# Reading substitutions in a minibinder against nitric oxide dioxygenase

The starting design is a helical minibinder of 76 residues that rests its third and fourth helices against a nitric oxide dioxygenase from Bacteroidota. Every structure and binding effect described here is computed, and none has been measured.

Target sequence: MPITFISGGVGVTPLISMLQSLSFDKPSQPLTWVHPCRNQTVHAFKEDVKSMAENNPDLSQHIFYDALTEKDEKDGVLQGPLDLNKIEAFPKESQYYICGPAGFIAQQHKELIAKGVPGDAISFEEFGPQLLNLN

Starting design: MKKVSEEILDRLENAKTAEEAEEVLEEAIRKGHAYLRFMLKDYKKYTAMYPSDEYRRELARAQARRIRWLNKVLNQ

A model of the two together, with the target as the first chain:
Amino acid sequence: MPITFISGGVGVTPLISMLQSLSFDKPSQPLTWVHPCRNQTVHAFKEDVKSMAENNPDLSQHIFYDALTEKDEKDGVLQGPLDLNKIEAFPKESQYYICGPAGFIAQQHKELIAKGVPGDAISFEEFGPQLLNLN
Amino acid sequence: MKKVSEEILDRLENAKTAEEAEEVLEEAIRKGHAYLRFMLKDYKKYTAMYPSDEYRRELARAQARRIRWLNKVLNQ
Repeated sequence: MPITFISGGVGVTPLISMLQSLSFDKPSQPLTWVHPCRNQTVHAFKEDVKSMAENNPDLSQHIFYDALTEKDEKDGVLQGPLDLNKIEAFPKESQYYICGPAGFIAQQHKELIAKGVPGDAISFEEFGPQLLNLN
Repeated sequence: MKKVSEEILDRLENAKTAEEAEEVLEEAIRKGHAYLRFMLKDYKKYTAMYPSDEYRRELARAQARRIRWLNKVLNQ
């Protein structure tokens, strides 16, 4: 079964450890990584995911920048904000794991339901501002 | 991918200290769940950054939930 990770904000942090675990143990696992951020300078784990994709041919990335340059677009980055309708070959049958703020999760959950993803195929982990303040 | 036992996950979820949570994850790795080394590395990193007992317990609970999710989706 394909797996799709969708991250918002610092929600990328739990997802990267799960992606690394899957890539190590099941290198043929079909994986989709969806990550919006502001631009290339704050693109968390960019090189880590690139390295994993080189070792996992079934790992697809869909990266969105709010401040997209012409070079970024030529590199395959999509114009933010995150819009699941911009993802070509969107996995129809997949398990989804969404991590981010409550508003981000609610929006992506709604969009996945609208695309016909069964509710029981969508999992999520919210982080709250109080966890960020423990910094 | 072999399922992590519920006994291990319950111990991780109820770990009271960072050392206890780390020991549970290390035990799971020794029992053949080598991929958990990435989750152990993550646990060590963030508990070192945020040395709050509450944060350590919350992160151990979160790790248990994530591993339960992996058990579920990888056996379908």

On the binder's third helix, Tyr35, Arg37, Phe38, Asp42 and Tyr46 follow the target surface from Asp25 back to Thr13. On the fourth, Arg66 forms a salt bridge with target Glu125, Trp69 lies among target Ile3, Phe5, Met18 and Tyr97, and Leu70 covers target Met18 and Leu22.

All substitutions are in the binder. Each variant is built on and compared with the current lead, the best design so far.

## 1. Tyr35Phe/Lys72Tyr

Q: What does Tyr35Phe/Lys72Tyr do to the starting design?

A: Predicted binding is unchanged, and neither substitution is kept. Phe35 still lies against target Ser21 and Asp25, and the hydrogen bond to Ser21 survives because it uses the binder's backbone. Position 72, on the fourth helix, merely trades a glancing contact with target Asp120 for one with Gln95.

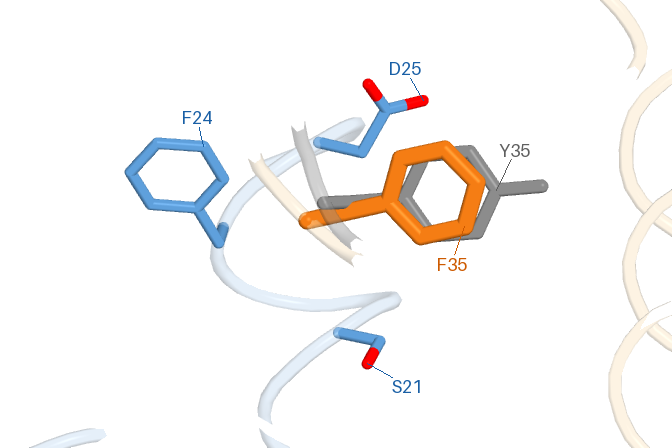
Tyr35Phe beside target Ser21, Phe24 and Asp25, with the old side chain gray, the new one orange and target residues blue. Each close-up shows one of several predicted models, with close polar atoms joined by dashes; the text follows the consensus of the predictions, so the two can differ.

## 2. Met39Gln/Arg65Lys

Q: How does the design respond to Met39Gln/Arg65Lys?

A: Predicted binding is improved, and this variant becomes the current lead. Met39 only grazed target Ser21, whereas the amide of Gln39 hydrogen-bonds to Ser21 and the backbone of Ser17. Lys65 bonds to the backbone of target Phe124, where arginine had no stable partner. Either substitution could supply the gain.

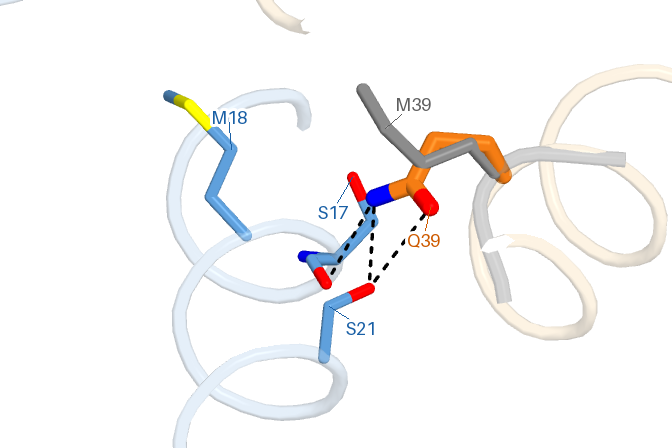
Met39Gln with target Ser17, Met18 and Ser21.

## 3. Met1Ile/Glu58Gln

Q: What follows from Met1Ile/Glu58Gln?

A: Computed binding goes down, so the current lead stays. The flexible N-terminal methionine reached target Leu22, Asp25 and Lys26, but the shorter, branched isoleucine reaches only Asp25. On the fourth helix, position 58 lets go of target Leu131. Binder Gln39 also loses its bond to the target Ser17 backbone, and new hydrogen bonds elsewhere apparently do not compensate.

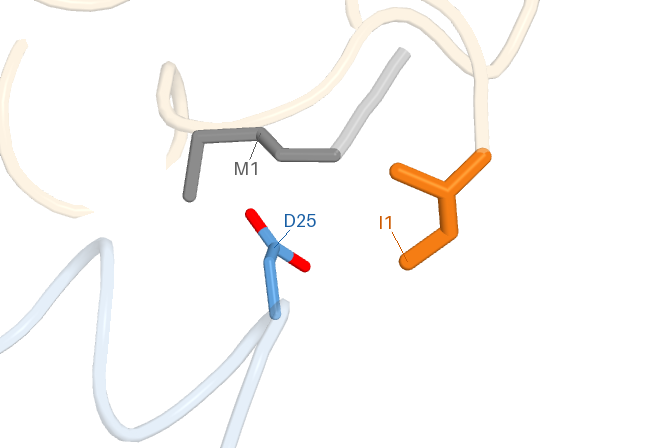
Met1Ile near target Asp25, with the old binder laid onto the new pose.

## 4. Tyr35Asn/Leu70Pro

Q: How does Tyr35Asn/Leu70Pro fare?

A: Predicted binding is sharply reduced, and the pair is dropped. The complex cannot be modelled reliably, so the new contacts are unknown. Asparagine removes the ring that lay over target Ser21 and Asp25. Proline replaces a leucine touching target Leu22 and, lacking a backbone NH, may disrupt the fourth helix.

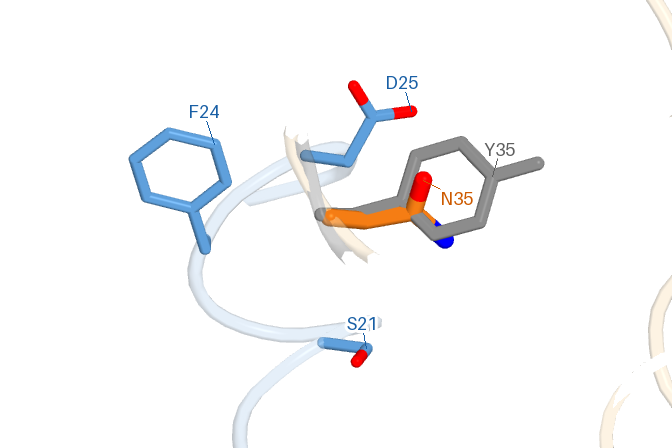
Tyr35Asn near target Ser21, Phe24 and Asp25, with the variant laid onto the earlier design's pose.

## 5. Gln39Arg/Val73Leu

Q: What is the effect of Gln39Arg/Val73Leu?

A: It is predicted to be strongly deleterious and is discarded. Again, no trustworthy binding arrangement emerges. Both side chains grow, so crowding is plausible: arginine may not fit where glutamine bonded to target Ser17 and Ser21, or leucine where valine met target Ile3 and Gln95.

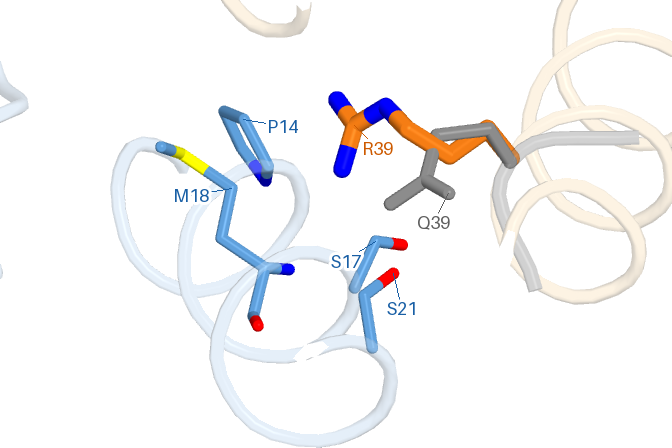
Gln39Arg with target Pro14, Ser17, Met18 and Ser21.

## 6. Met1Thr/Phe38Asn

Q: Where does Met1Thr/Phe38Asn leave the design?

A: Computed binding falls steeply, and the current lead stands. Phe38 spread its ring across target Gln20, Ser21 and Phe24, while the small, polar asparagine only skims that area and misses Phe24. Thr1 makes no lasting target contact. Lost nonpolar surface at either position could explain the drop.

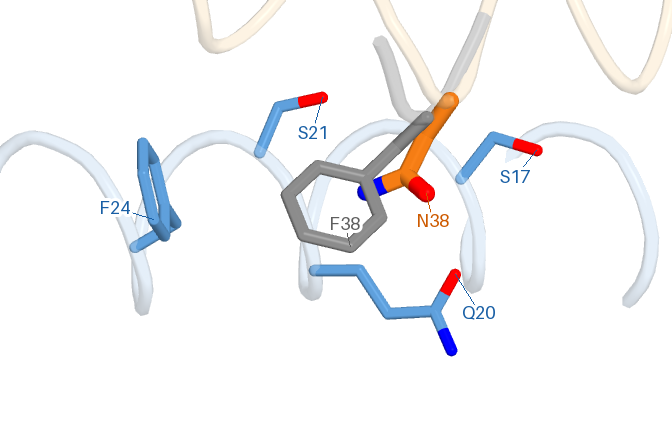
Phe38Asn with target Ser17, Gln20, Ser21 and Phe24.

## 7. Ala34Pro/Tyr46His

Q: What happens with Ala34Pro/Tyr46His?

A: The pair is predicted to boost binding and joins Gln39 and Lys65 in the current lead. Pro34 touches target Phe24 as alanine did, and may steady the start of the third helix, where proline is readily accommodated. His46 keeps target Thr13 but exchanges Leu132 for the aromatic Phe127. Their separate contributions are unknown.

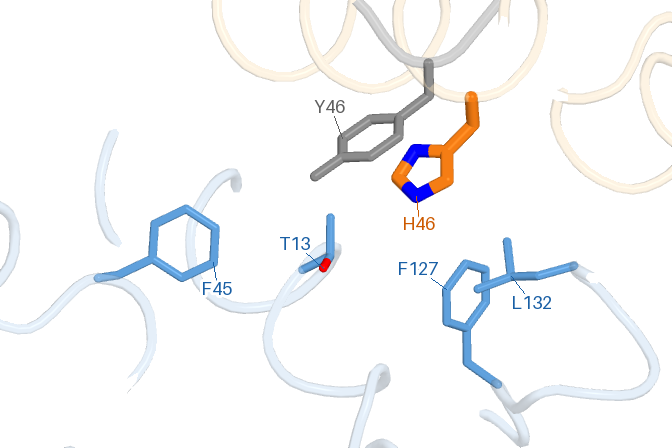
Tyr46His with target Thr13, Phe45, Phe127 and Leu132.

## 8. Tyr35Phe/Phe38Tyr

Q: What comes of moving a hydroxyl with Tyr35Phe/Phe38Tyr?

A: Predicted binding is reduced, and the variant is set aside. Phe35 loses contact with target Phe24, while Tyr38 keeps the same target neighbors, Ser17, Gln20, Ser21 and Phe24. Tyr35Phe was part of a neutral pair in variant 1, which casts some suspicion on the hydroxyl at 38, though the background differs.

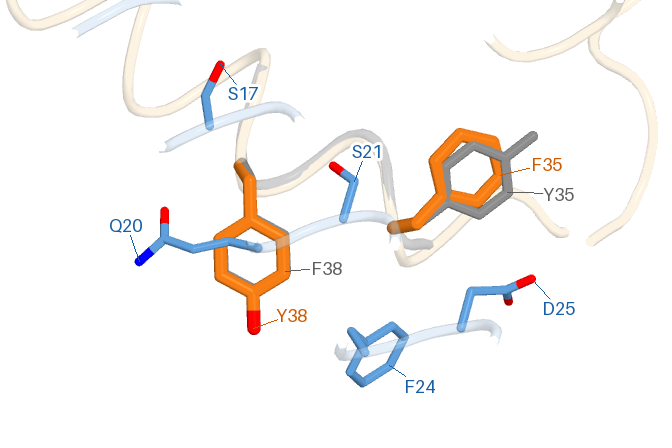
Phe38Tyr and Tyr35Phe with target Ser17, Gln20, Ser21, Phe24 and Asp25.

## 9. Glu22Ile/Glu58Gln

Q: What does removing two negative charges with Glu22Ile/Glu58Gln do?

A: The change is predicted to be neutral and is not adopted. Binder position 22, on the second helix, has no persistent target contact in either form. Position 58 only brushes target Leu131, charged or not. Binder Met1 and Tyr35 slip off target Asp25 without evident cost.

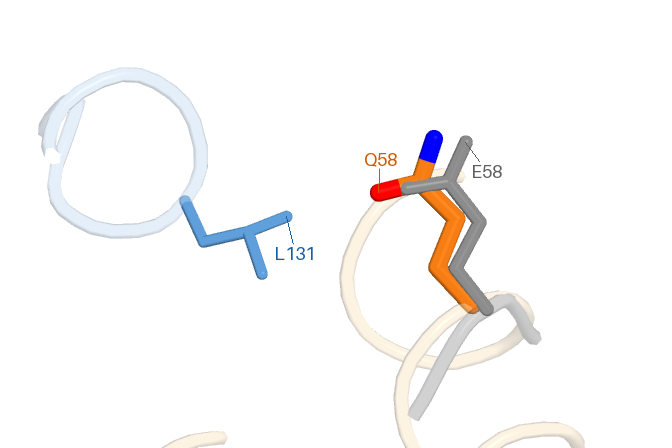
Glu58Gln beside target Leu131.

## 10. Pro34Lys/Asp42Asn

Q: How does Pro34Lys/Asp42Asn compare with the current lead?

A: It is predicted to diminish binding and is not kept. Lys34 still touches target Phe24 and Asn42 still touches target Ser17, so the contacts do not explain the result. Losing proline's rigidity or making the binder more positive might matter.

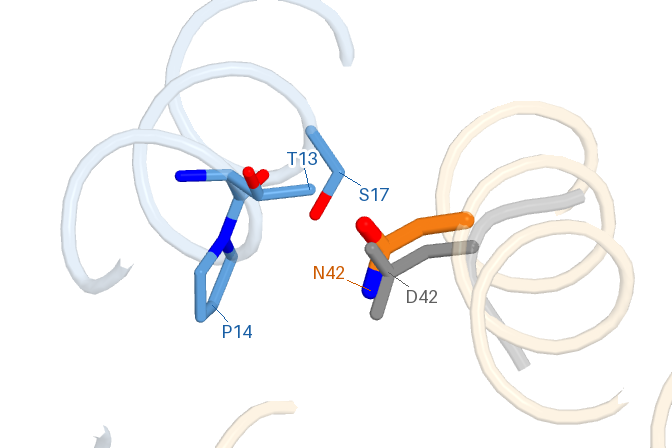
Asp42Asn with target Thr13, Pro14 and Ser17.

## 11. Met1Ile/Glu58Gln on the current lead

Q: What does Met1Ile/Glu58Gln do now that Pro34 and His46 are present?

A: Predicted binding is essentially unchanged, and the current lead remains. Ile1 gives up target Leu22, Asp25 and Lys26, while Gln58 moves from the edge of target Leu131 onto Leu134. This pair lowered computed binding in variant 3, so its effect seems to depend on the surrounding design.

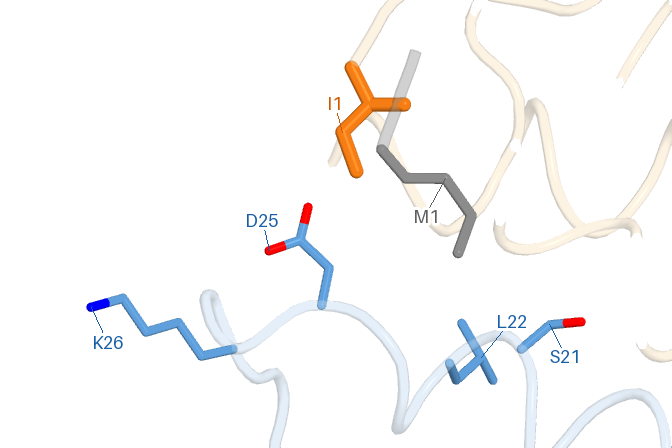
Met1Ile with target Ser21, Leu22, Asp25 and Lys26.

## 12. Arg37Ile/His46Trp

Q: What results from Arg37Ile/His46Trp?

A: Computed binding holds level, and neither substitution is carried forward. Isoleucine loses arginine's contact with target Phe24. The larger ring of Trp46 keeps target Thr13 and Phe127 and adds Leu132. The effects may cancel, or both may be small.

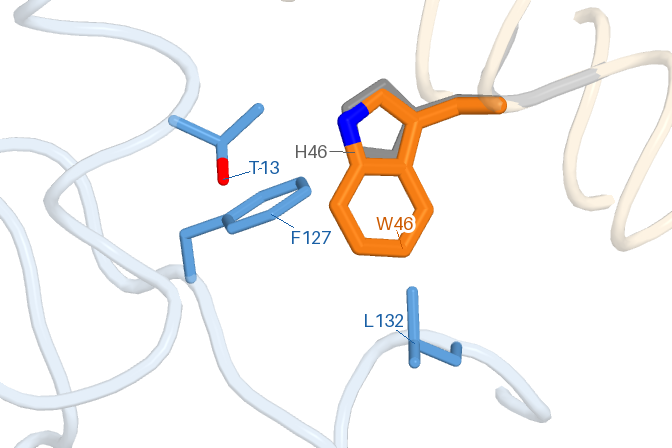
His46Trp with target Thr13, Phe127 and Leu132.

## 13. Asp42Ser/Arg66Ser

Q: How does the design take Asp42Ser/Arg66Ser?

A: Predicted binding is greatly reduced, and the pair is rejected. Ser66 remains against target Pro14 and Met18 but cannot form the salt bridge with Glu125. Ser42 leaves target Ser17 and hydrogen-bonds to Thr13. The binder shifts, pulling its Pro34 and Tyr35 off target Phe24. The missing salt bridge is a likely cause, though it is not tested alone.

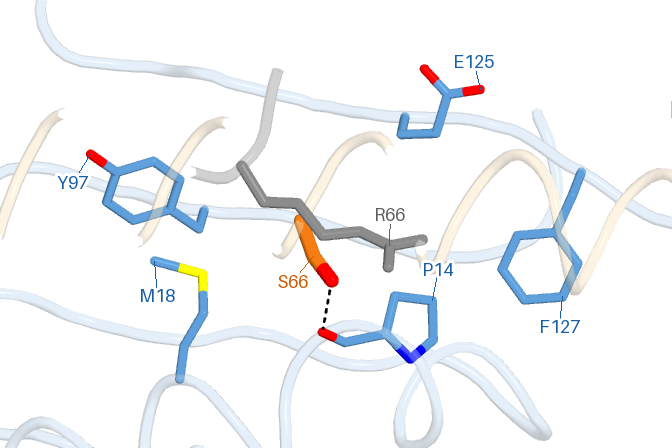
Arg66Ser with target Pro14, Met18, Tyr97, Glu125 and Phe127.

## 14. Phe38His/Ser52Asn

Q: What does Phe38His/Ser52Asn bring?

A: Computed binding goes down markedly, leaving the current lead in place. His38 retains target Ser17, Gln20 and Ser21 but loses Phe24, as does binder Tyr35. Asn52, in a loop, just grazes target Asn135. As in variant 6, a smaller, more polar residue at 38 probably serves this patch poorly.

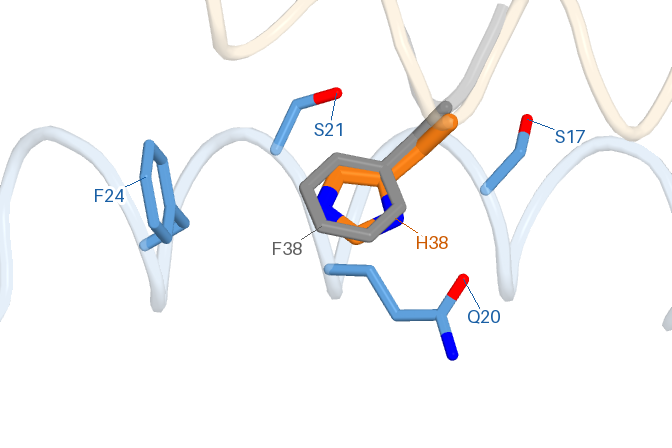
Phe38His with target Ser17, Gln20, Ser21 and Phe24.

## 15. Arg37Ser/Leu70Trp

Q: What is the outcome of Arg37Ser/Leu70Trp?

A: The pair is predicted to be deleterious and is left behind. Ser37 no longer reaches target Phe24. Trp70 keeps target Met18 but swaps the nonpolar Leu22 for Ser21. Since variant 12 tolerates losing the Arg37 contact, a poor fit of the bulky tryptophan seems the likelier cause.

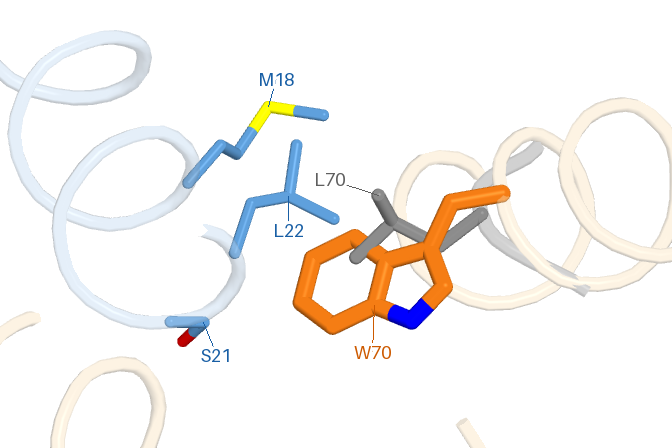
Leu70Trp with target Met18, Ser21 and Leu22.

## 16. Pro34Ala/Leu70Val

Q: How does Pro34Ala/Leu70Val perform?

A: It is predicted to diminish binding substantially and is not retained. Ala34 still meets target Phe24, but the shorter valine scarcely reaches target Met18 and Leu22. Binder Gln39 also loses its bond to the target Ser17 backbone. Looser hydrophobic packing is a reasonable explanation, although removing proline may contribute.

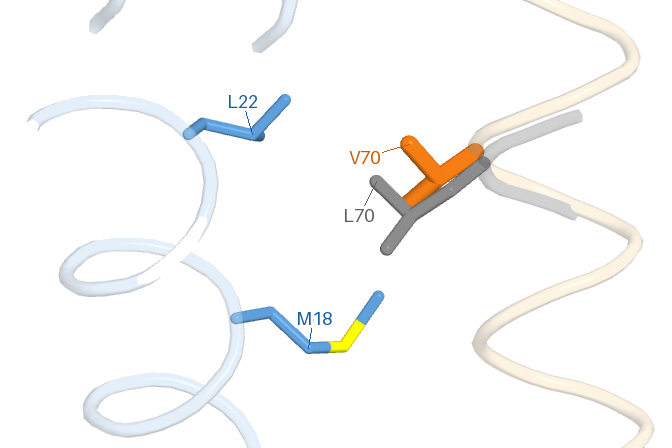
Leu70Val with target Met18 and Leu22.

## 17. Asp42Asn/Val73Ser

Q: What happens on introducing Asp42Asn/Val73Ser?

A: Predicted binding is heavily reduced, and the current lead is kept. Asn42 stays by target Ser17 and adds a hydrogen bond to the Thr13 backbone. Ser73 makes only faint contact with target Ile3 and Gln95, which valine fitted against. The drop exceeds that of variant 10, which shares Asp42Asn, suggesting that valine's nonpolar bulk matters.

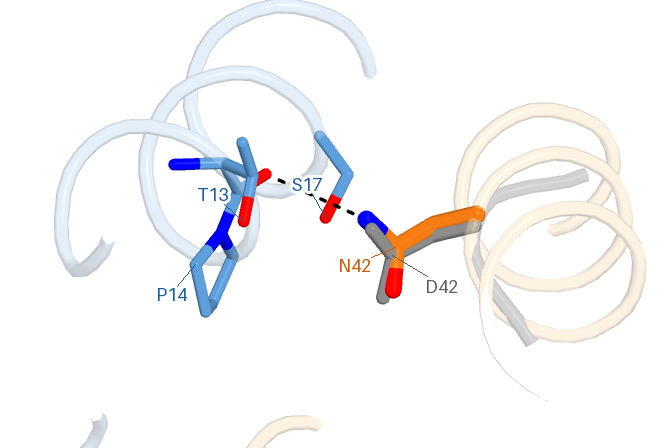
Asp42Asn with target Thr13, Pro14 and Ser17.

## The final design

The best design overall is variant 7, which carries Ala34Pro/Met39Gln/Tyr46His/Arg65Lys. Its predicted binding is much improved over the start, and its interface is modelled with confidence.

Final design: MKKVSEEILDRLENAKTAEEAEEVLEEAIRKGHPYLRFQLKDYKKHTAMYPSDEYRRELARAQAKRIRWLNKVLNQ

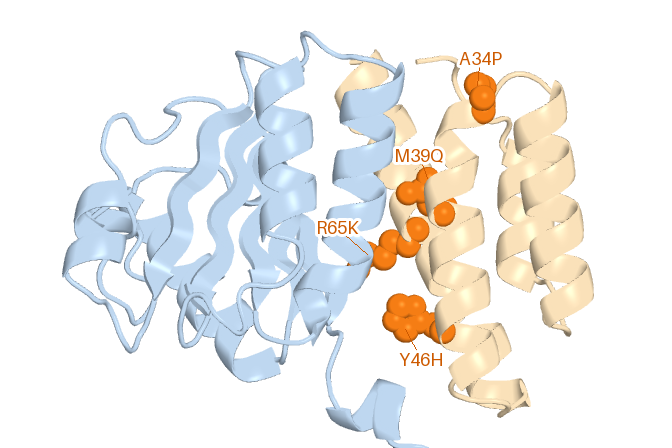
The final complex, with the target pale blue, the binder pale orange and side chains that differ from the start as orange spheres.

## What this target wants from a binder

Because substitutions come in pairs, preferences at single positions are inferences. Along the third helix, the predictions favor phenylalanine at 38 against target Phe24, with an aromatic neighbor at 35, and glutamine at 39 to bond with target Ser17 and Ser21. They also favor proline at 34, aspartate at 42, and histidine or perhaps tryptophan at 46, beside target Thr13 and Phe127.

On the fourth helix, they favor lysine at 65 for the target Phe124 backbone and arginine at 66 for target Glu125. Nonpolar side chains of the right size seem to matter: leucine at 70 over target Met18 and Leu22, and valine at 73 against target Ile3 and Gln95. Binder Trp69 and Leu74 also form part of the nonpolar interface, but are never varied.

The predictions argue against more polar residues at 38, arginine at 39, loss of the salt bridge at 66, proline at 70, and larger or smaller side chains at 70 and 73. Binder positions 1, 22, 37, 58 and 72 appear more forgiving, although the tolerance at 1 and 58 depends on the rest of the design.